# Nanobody replacements against an HhH-GPD domain-containing protein

The target is an HhH-GPD domain-containing protein from a Hydrogenothermaceae bacterium.

Target sequence: MEDLVSLPGVGRKTASVVLGNYFNIPSIAVDTHVNRVSRRLGLTSEEKTDKIEFELMKIIPKDEWIFFSNSLILHGRYICKSKKPDCLNCDFNKLCPSKNLYL

Starting nanobody (both chains are numbered sequentially): QVQLQESGGGLVQPGGSLRLSCAASGLTIIGYHMGWFRQAPGKEREFVAMIYLSGSITDYADSVKGRFTISRDNGKNTVYLQMDSLKPEDTAVYYCAAYNIIKHLLGGRGPEYSWGQGTQVTVSS

Predicted starting complex, target first:
Amino acid sequence: MEDLVSLPGVGRKTASVVLGNYFNIPSIAVDTHVNRVSRRLGLTSEEKTDKIEFELMKIIPKDEWIFFSNSLILHGRYICKSKKPDCLNCDFNKLCPSKNLYL
Amino acid sequence: QVQLQESGGGLVQPGGSLRLSCAASGLTIIGYHMGWFRQAPGKEREFVAMIYLSGSITDYADSVKGRFTISRDNGKNTVYLQMDSLKPEDTAVYYCAAYNIIKHLLGGRGPEYSWGQGTQVTVSS
């Protein structure tokens, strides 16, 4: 199989579960992007990283935690930026509680 | 699949109050943005209120601010709309809506909303 990574369900999740998790107890990485995006989208009203992590872990399936955090990091880096978020190109803008602050 | 069942509609005089309930089944509402929309005869369905997944952030249409209050009880898997100071202009079918923001963020393009069947609210003297 020349490229297991080209199979989304097989390459990404399987590699993450088998190769990564035995030495890194899985959690949701909450950096500045995840903090900002999760708060702007109304997923949490907490401000402290530890509390945000705990709340998100209750609502995101465990096998999606790494994918979720990476997705929000990229979304926060390129779309939902700290200054001048690109809400016109945001796929979530219709149901984002923060949209009226930046549109 | 999420199934939404509204109740609490009825006939009420202007200035009166009603409390709508939306009981969900199939999944827990803890992972959803929950809302209320309404549709008057001959008009498009319009936004009324939203309570976001976190539970402490709410949003209201300008026409209902200060009169309507949305709340959620995750333990009962139920969303409420308290409607006070009702006006004839509030007459409509009220729909509960659920938006699976988590599934959307995880790469799904599932339905924008899951909808209830609606409950009629009539405000007339």
């Amino acid at each position: 199989m020349e490229d297991l990574v080209s199979l989304p369900g097989v390459g990404r999740k399987t590699a993450s579960v088998v190769l990564g998790n035995y030495f890194n107890i899985p959690s949701i990485a909450v950096d500045t992007h995840v903090n900002r995006v999760s708060r702007r989208l109304g997923l949490t009203s907490e401000e402290k990283t530890d509390k945000i992590e705990f709340e998100l872990m209750k609502i995101i399936p465990k096998d999606e935690w790494i994918f979720f955090s990476n997705s929000l990091i990229l979304h926060g880096r390129y779309i939902c930026k700290s200054k001048k978020p690109d809400c016109l190109n945001c796929d979530f803008n219709k149901l984002c509680p923060s949209k009226n602050l930046y549109l | 699949q999420v199934q939404l069942q509204e109740s609490g509609g009825g006939l009420v005089q202007p200035g009166g109050s009603l409390r709508l309930s939306c009981a969900a089944s199939g999944l827990t509402i803890i992972g959803y943005h929950m809302g209320w929309f309404r549709q008057a005869p001959g008009k498009e369905r319009e936004f009324v209120a939203m309570i976001y997944l976190s539970g402490s952030i709410t949003d209201y249409a300008d026409s209902v601010k200060g009169r309507f209050t949305i709340s959620r009880d995750n333990g009962k898997n139920t969303v409420y709309l308290q409607m006070d100071s009702l006006k004839p202009e509030d007459t409509a079918v009220y729909y509960c809506a659920a938006y699976n923001i988590i599934k959307h963020l995880l790469g799904g393009r599932g339905p924008e909303y899951s909808w209830g069947q609606g409950t009629q609210v009539t405000v007339s003297s």

All structures and binding effects here are computed estimates, untested by experiment.

## 1. H to L at position 104

If H to L at position 104 is engineered into this binder, the target is predicted to find it an essentially unchanged partner. Both side chains lie against target F92 from CDR3, and binder S54 adds a hydrogen bond to target S45. The F92 ring seems to accept either neighbor. The starting design remains the running best.

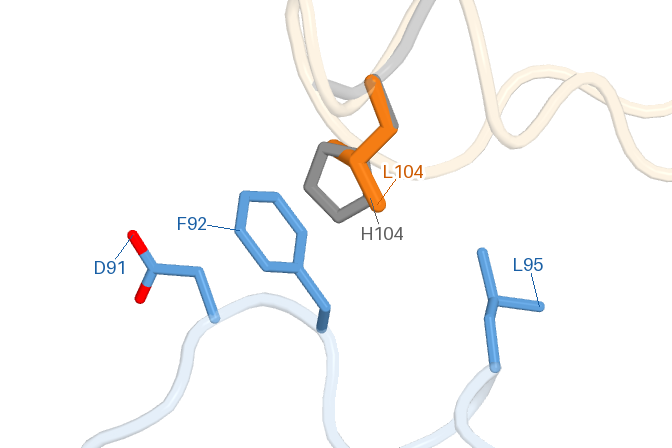
H to L at position 104 near target D91, F92 and L95, with the old side chain gray, the new one orange and target residues blue. In every panel, a dashed line is a polar contact in that particular model; the text follows the consensus of the predictions, so the two can differ.

## 2. Y to I at position 52

I'd call Y to I at position 52 a heavy loser for predicted binding. In CDR2, Y52 rests on target P97, while the isoleucine variant has no reliable placement on the target. Aromatic rings pair well with proline, and a shorter, branched side chain may be a poor substitute. Y52 stays.

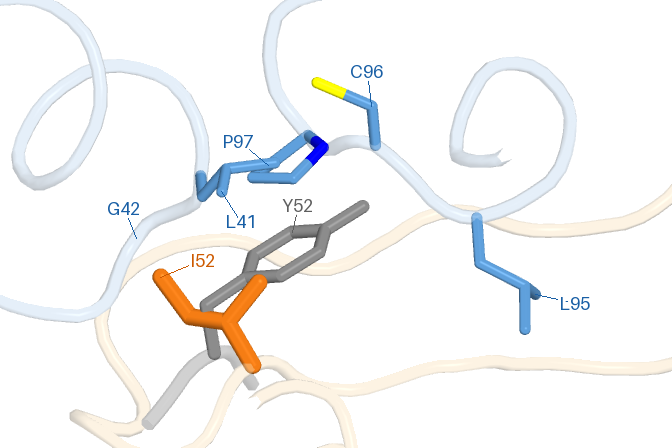
Y to I at position 52, with target L41, G42 and L95 to P97.

## 3. H to N at position 33

With H to N at position 33, the modeled interaction loses strength against the running best. H33, in CDR1, hydrogen-bonds to the backbone of target L41. Asparagine can also donate a hydrogen bond, but it may lack the reach; the variant's position is too uncertain to tell. H33 is retained.

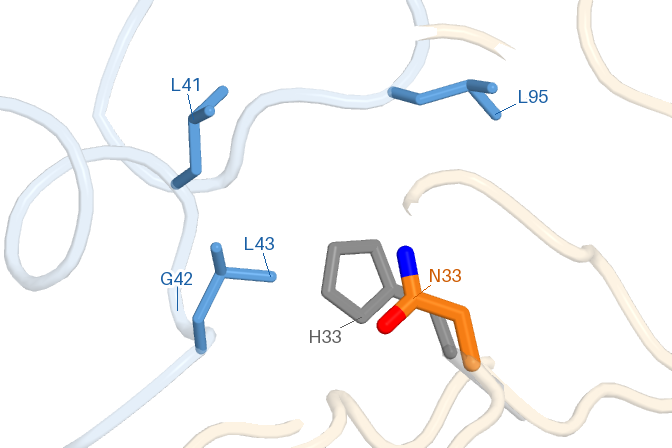
H to N at position 33, with target L41 to L43 and L95.

## 4. L to I at position 105

Given L to I at position 105, the target is expected to find this binder a much tighter partner. The CDR3 leucine touches target L41, L43 and F92. Isoleucine keeps F92 but trades the other contacts for target F68 and L72, and binder I101 now reaches F92 too.

The side chains are equal in size and both nonpolar, so shape is the likely cause: branching nearer the backbone appears to fit this hydrophobic patch better. The variant becomes the running best.

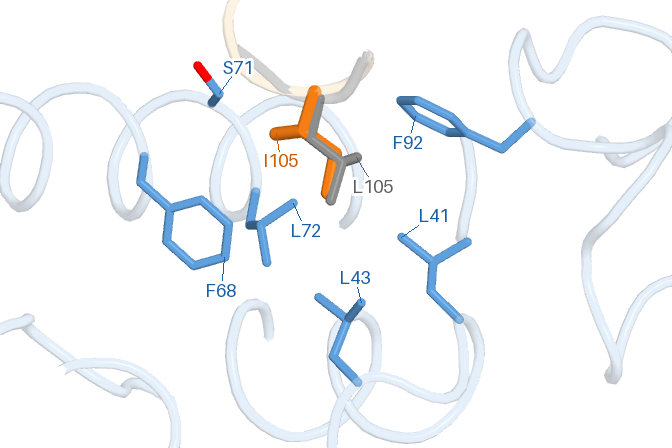
L to I at position 105, with target L41, L43, F68, L72 and F92.

## 5. I to Y at position 101

I'd call I to Y at position 101 a loser by a wide margin in predicted binding. In CDR3, I101 nestles against target L43 and F92. Tyrosine touches target L41 and F92 and hydrogen-bonds to the F92 backbone.

Meanwhile, binder I105 shifts from target L72 toward L41 and L43, and binder H33 loses its bond to L41. The larger ring seems to disturb its neighbors by more than its new bond repays. I101 stays.

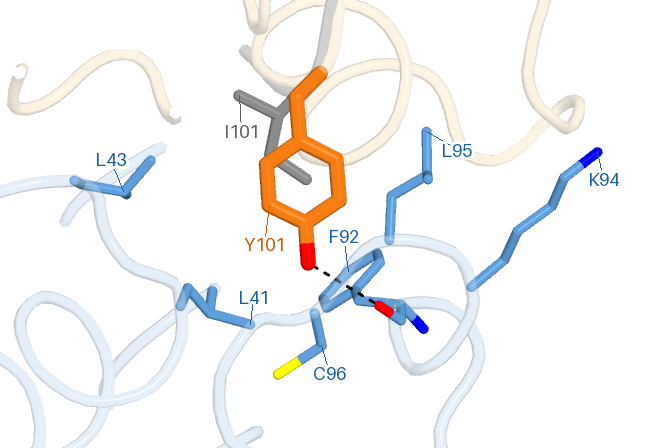
I to Y at position 101, with target L41, L43, F92 and L95.

## 6. I to N at position 101

The predicted interaction of the variant with I to N at position 101 loses a great deal of strength. No dependable complex emerges. A polar amide is probably ill suited to the greasy surface of target L43 and F92 that isoleucine covers, so avoiding bulk is not enough. The running best is unchanged.

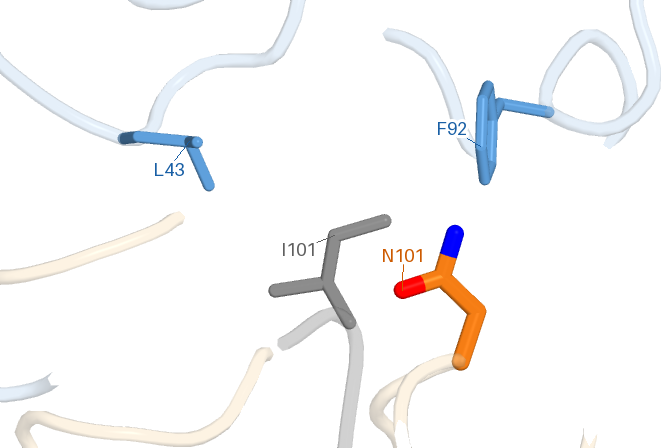
I to N at position 101 near target L43 and F92, with the variant laid onto the earlier design's pose.

## 7. Y to L at position 99 and L to F at position 106

If Y to L at position 99 and L to F at position 106 are engineered in together, the target is predicted to find a far looser partner. In CDR3, Y99 contacts target L95, and L106 lies along target E64, F67 and F68. The variant cannot be placed with confidence. Losing one ring or crowding in the other could be responsible, and neither replacement is kept.

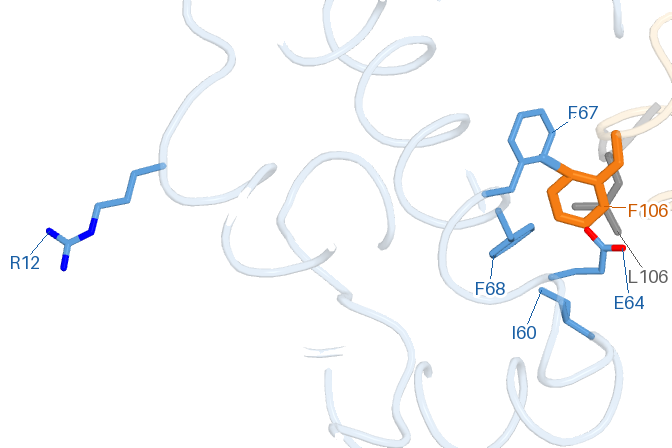
L to F at position 106, with target I60, E64, F67 and F68.

## 8. I to F at position 101 and I to H at position 102

I'd call I to F at position 101 with I to H at position 102 a major loser for computed binding. In the running best, I101 meets target L43 and F92, and its CDR3 neighbor I102 meets target L43 and I60. The variant has no trustworthy binding arrangement. Rings may fit poorly here, though this trial cannot divide the blame. Both isoleucines stay.

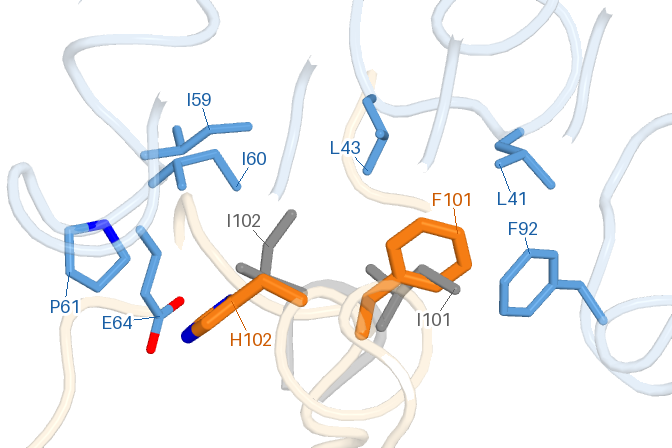
I to F at position 101 and I to H at position 102, with target L43, I59, I60 and F92.

## 9. L to G at position 53

The interaction made with L to G at position 53 is predicted to lose strength against the running best. Glycine preserves this CDR2 residue's backbone hydrogen bond to target G42, but gives up leucine's contacts with target L43 and I59. Binder I101 also loses L43. The backbone bond seems to need nonpolar packing beside it, and L53 is kept.

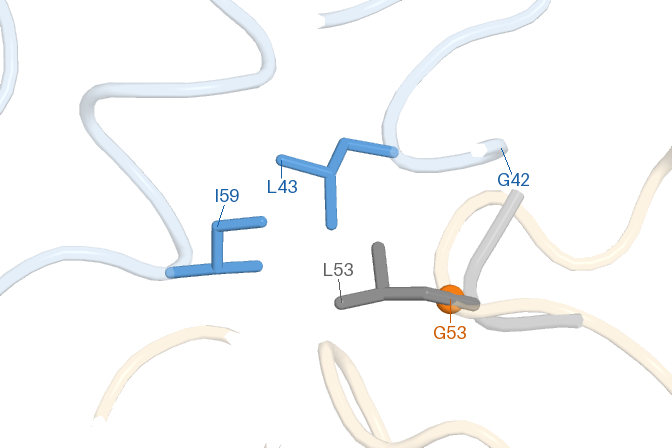
L to G at position 53, with target G42, L43 and I59.

## 10. Y to F at position 113

With Y to F at position 113 built in, the target is expected to find the binder a tighter partner. Either CDR3 ring leans on target L95. In the variant, binder P111 also reaches L95, and binder H104 hydrogen-bonds to target D91. Removing the hydroxyl may let the loop settle better against the nonpolar leucine. This is the new running best.

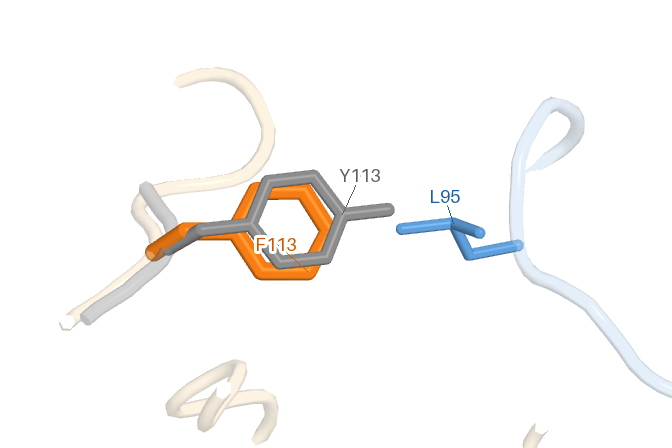
Y to F at position 113, with target L95.

## 11. Y to L at position 52 and F to W at position 113

I'd call Y to L at position 52 with F to W at position 113 a severe loser for predicted binding. Beforehand, Y52 touches target L95 and P97, and F113 touches L95; afterward, the binder's placement is uncertain. Losing the ring at 52 echoes trial 2, but the bulkier tryptophan may also contribute. Neither is carried forward.

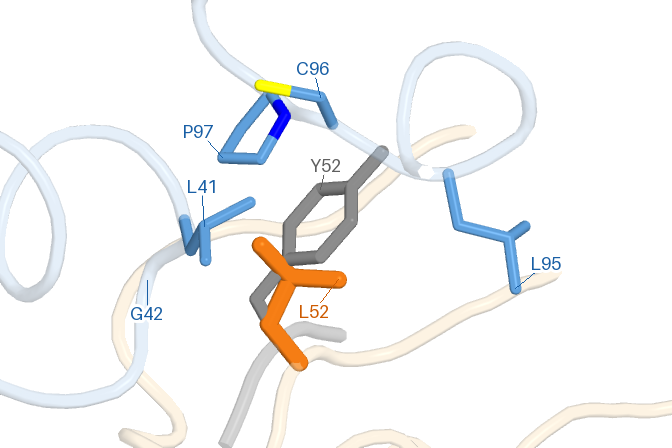
Y to L at position 52, with target L41, G42 and L95 to P97.

## 12. L to Q at position 106

With L to Q at position 106, the computed interaction falls below the running best in strength. Glutamine keeps leucine's contacts with target E64 and F67 and adds a hydrogen bond to E64, but leaves target F68, which binder I102 now touches. The binder's H104 bond to target D91 and P111 contact with target L95 also disappear. The new polar bond apparently does not replace hydrophobic cover of the aromatic rings. L106 stays.

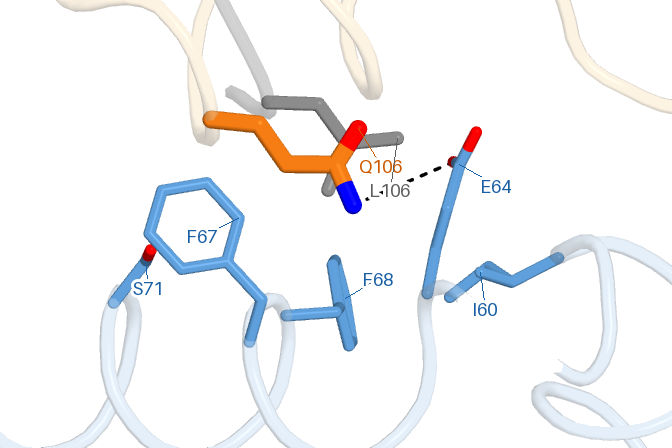
L to Q at position 106, with target E64, F67 and F68.

## 13. H to Y at position 33 and S to A at position 54

If H to Y at position 33 and S to A at position 54 are engineered in, the target is predicted to find a tighter partner. Y33 preserves the hydrogen bond to the target L41 backbone and also reaches target L95. In CDR2, A54 keeps serine's backbone bond to target G42 and its contact with T44, and adds target S45.

Binder Y52 gains contact with G42 and a hydrogen bond to the L95 backbone, while binder P111 leaves L95. CDR1 and CDR2 seem to sit more snugly, though neither replacement can take the credit alone. Both enter the running best.

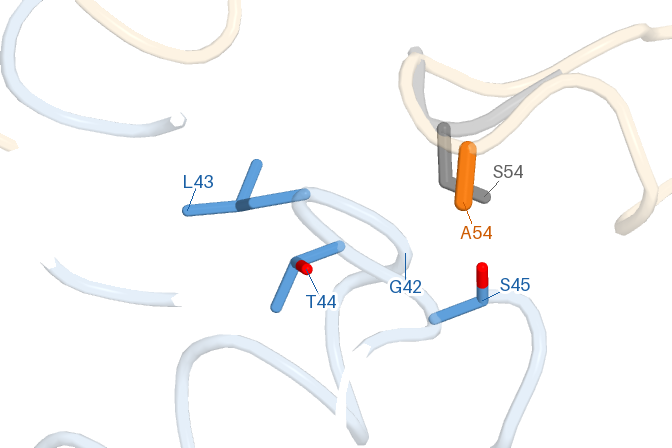
S to A at position 54, with target G42 to S45.

## 14. L to I at position 53

I'd call L to I at position 53 neutral for predicted binding. Isoleucine retains the backbone bond to target G42 and the contacts with target L43 and I59, although binder I102 loses I59. Taken with the glycine result, this suggests that nonpolar bulk matters here more than branching. The running best keeps L53.

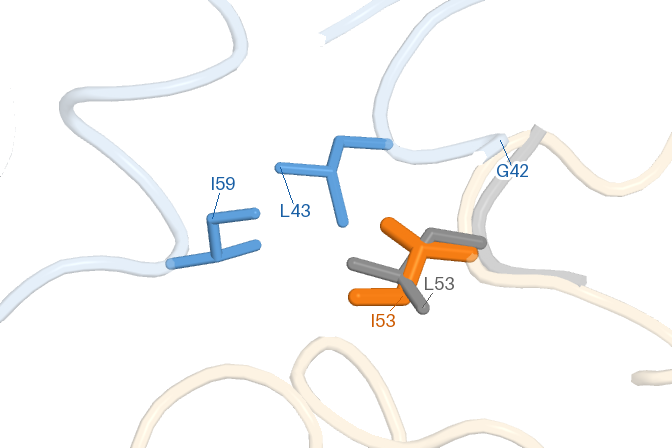
L to I at position 53, with target G42, L43 and I59.

## 15. Y to V at position 52

The modeled interaction with Y to V at position 52 loses much of the running best's strength. Valine still touches target G42 and P97, but cannot make tyrosine's hydrogen bond to the target L95 backbone. Binder M50 picks up L95, while binder L53 loses target I59 and binder H104 loses its bond to target D91. As with isoleucine, a small branched side chain seems unable to stand in for the ring. Y52 stays.

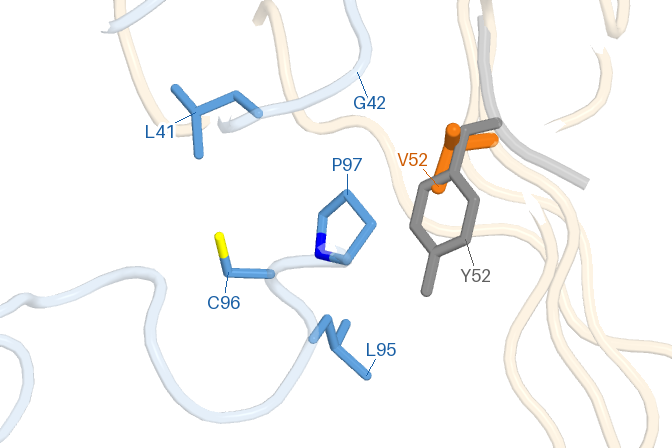
Y to V at position 52, with target L41, G42 and L95 to P97.

## 16. A to L at position 54

Given A to L at position 54, the target is expected to find this binder a far looser partner. Leucine still contacts target T44 and S45, but the backbone bonds from binder positions 53 and 54 to target G42 both break. Binder Y52 also loses G42, and binder I57 loses target P97. The extra bulk probably pushes CDR2 away from the target loop. A54 is retained.

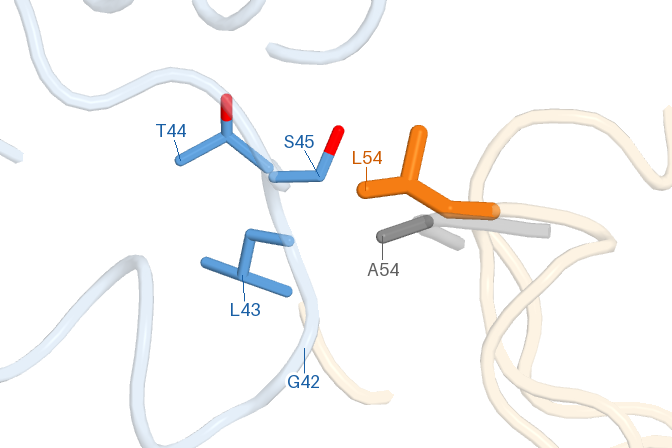
A to L at position 54, with target G42 to S45.

## 17. I to F at position 101

I'd call I to F at position 101, this time alone, a big loser for predicted binding. Phenylalanine keeps target L43 and F92 and adds L41, but binder I102 loses target I59 and binder H104 leaves target D91. As with tyrosine, the ring appears to displace its neighbors, so hydrophobicity alone is insufficient. I101 stays.

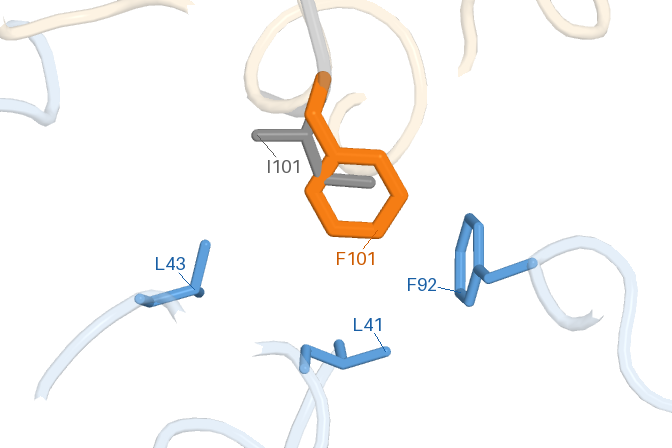
I to F at position 101, with target L41, L43 and F92.

## 18. Y to K at position 52 and I to L at position 102

With Y to K at position 52 and I to L at position 102, the predicted interaction weakens sharply against the running best. Y52 normally engages target G42, P97 and the L95 backbone, while I102 meets target I59 and I60. The variant yields no reliable complex. Trading the ring for a flexible, charged chain is a plausible cause, but the leucine's effect is not isolated. Both are dropped.

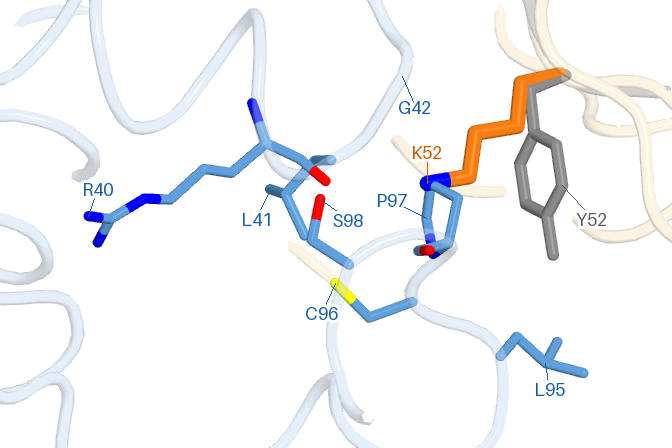
Y to K at position 52 near target G42, L95 and P97, with the variant laid onto the earlier design's pose.

## 19. G to Y at position 108

If G to Y at position 108 is engineered in, the target is predicted to find a roughly unchanged partner. This CDR3 glycine only grazes target D91, and tyrosine merely brushes target R12 and E64, suggesting a peripheral position. Binder H104 loses its bond to D91 without evident cost. G108 stays.

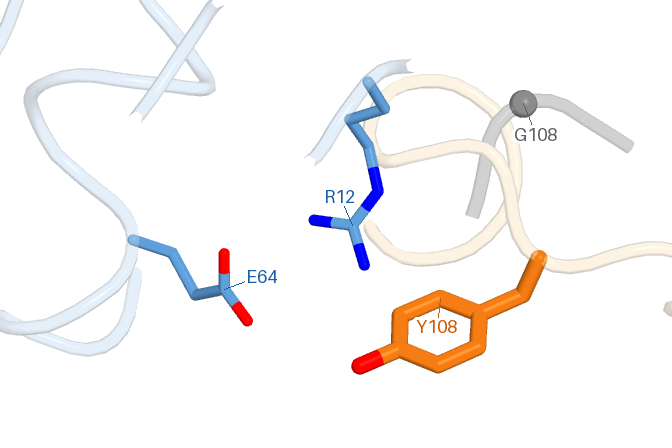
G to Y at position 108 near target R12 and E64, with the old binder laid onto the new pose.

## The resulting design

The overall best comes from trial 13 and carries Y33, A54, I105 and F113. It is predicted to bind far better than the starting nanobody, with a confidently modeled interface.

Final sequence: QVQLQESGGGLVQPGGSLRLSCAASGLTIIGYYMGWFRQAPGKEREFVAMIYLAGSITDYADSVKGRFTISRDNGKNTVYLQMDSLKPEDTAVYYCAAYNIIKHILGGRGPEFSWGQGTQVTVSS

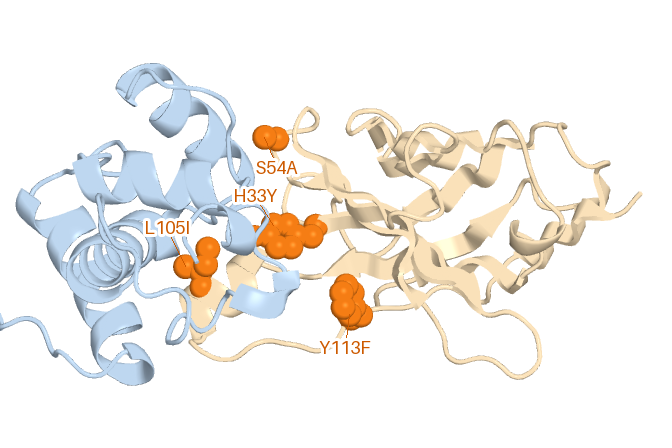
The final complex, with the target pale blue, the binder pale orange and side chains that differ from the start as orange spheres.

## What this target wants from a binder

The predictions favor aliphatic CDR3 side chains on the target's hydrophobic surface: I101 against L43 and F92, I105 against F68, L72 and F92, and L106 along F67 and F68. Binder I102 covers target I59 and I60, though it is never varied alone.

Around target L95 and P97, they favor binder aromatics: Y52, F113 and, with less direct evidence, Y33 and Y99. The backbone bonds to target G42 are best served by leucine or isoleucine at binder position 53 and a small residue at 54. Binder positions 104 and 108 tolerate the replacements tried.

The predictions argue against removing the ring at 52, asparagine at 33, glycine at 53, bulk at 54, rings or an amide at 101, and glutamine at 106. An added hydrogen bond is not expected to help when it costs a good hydrophobic fit.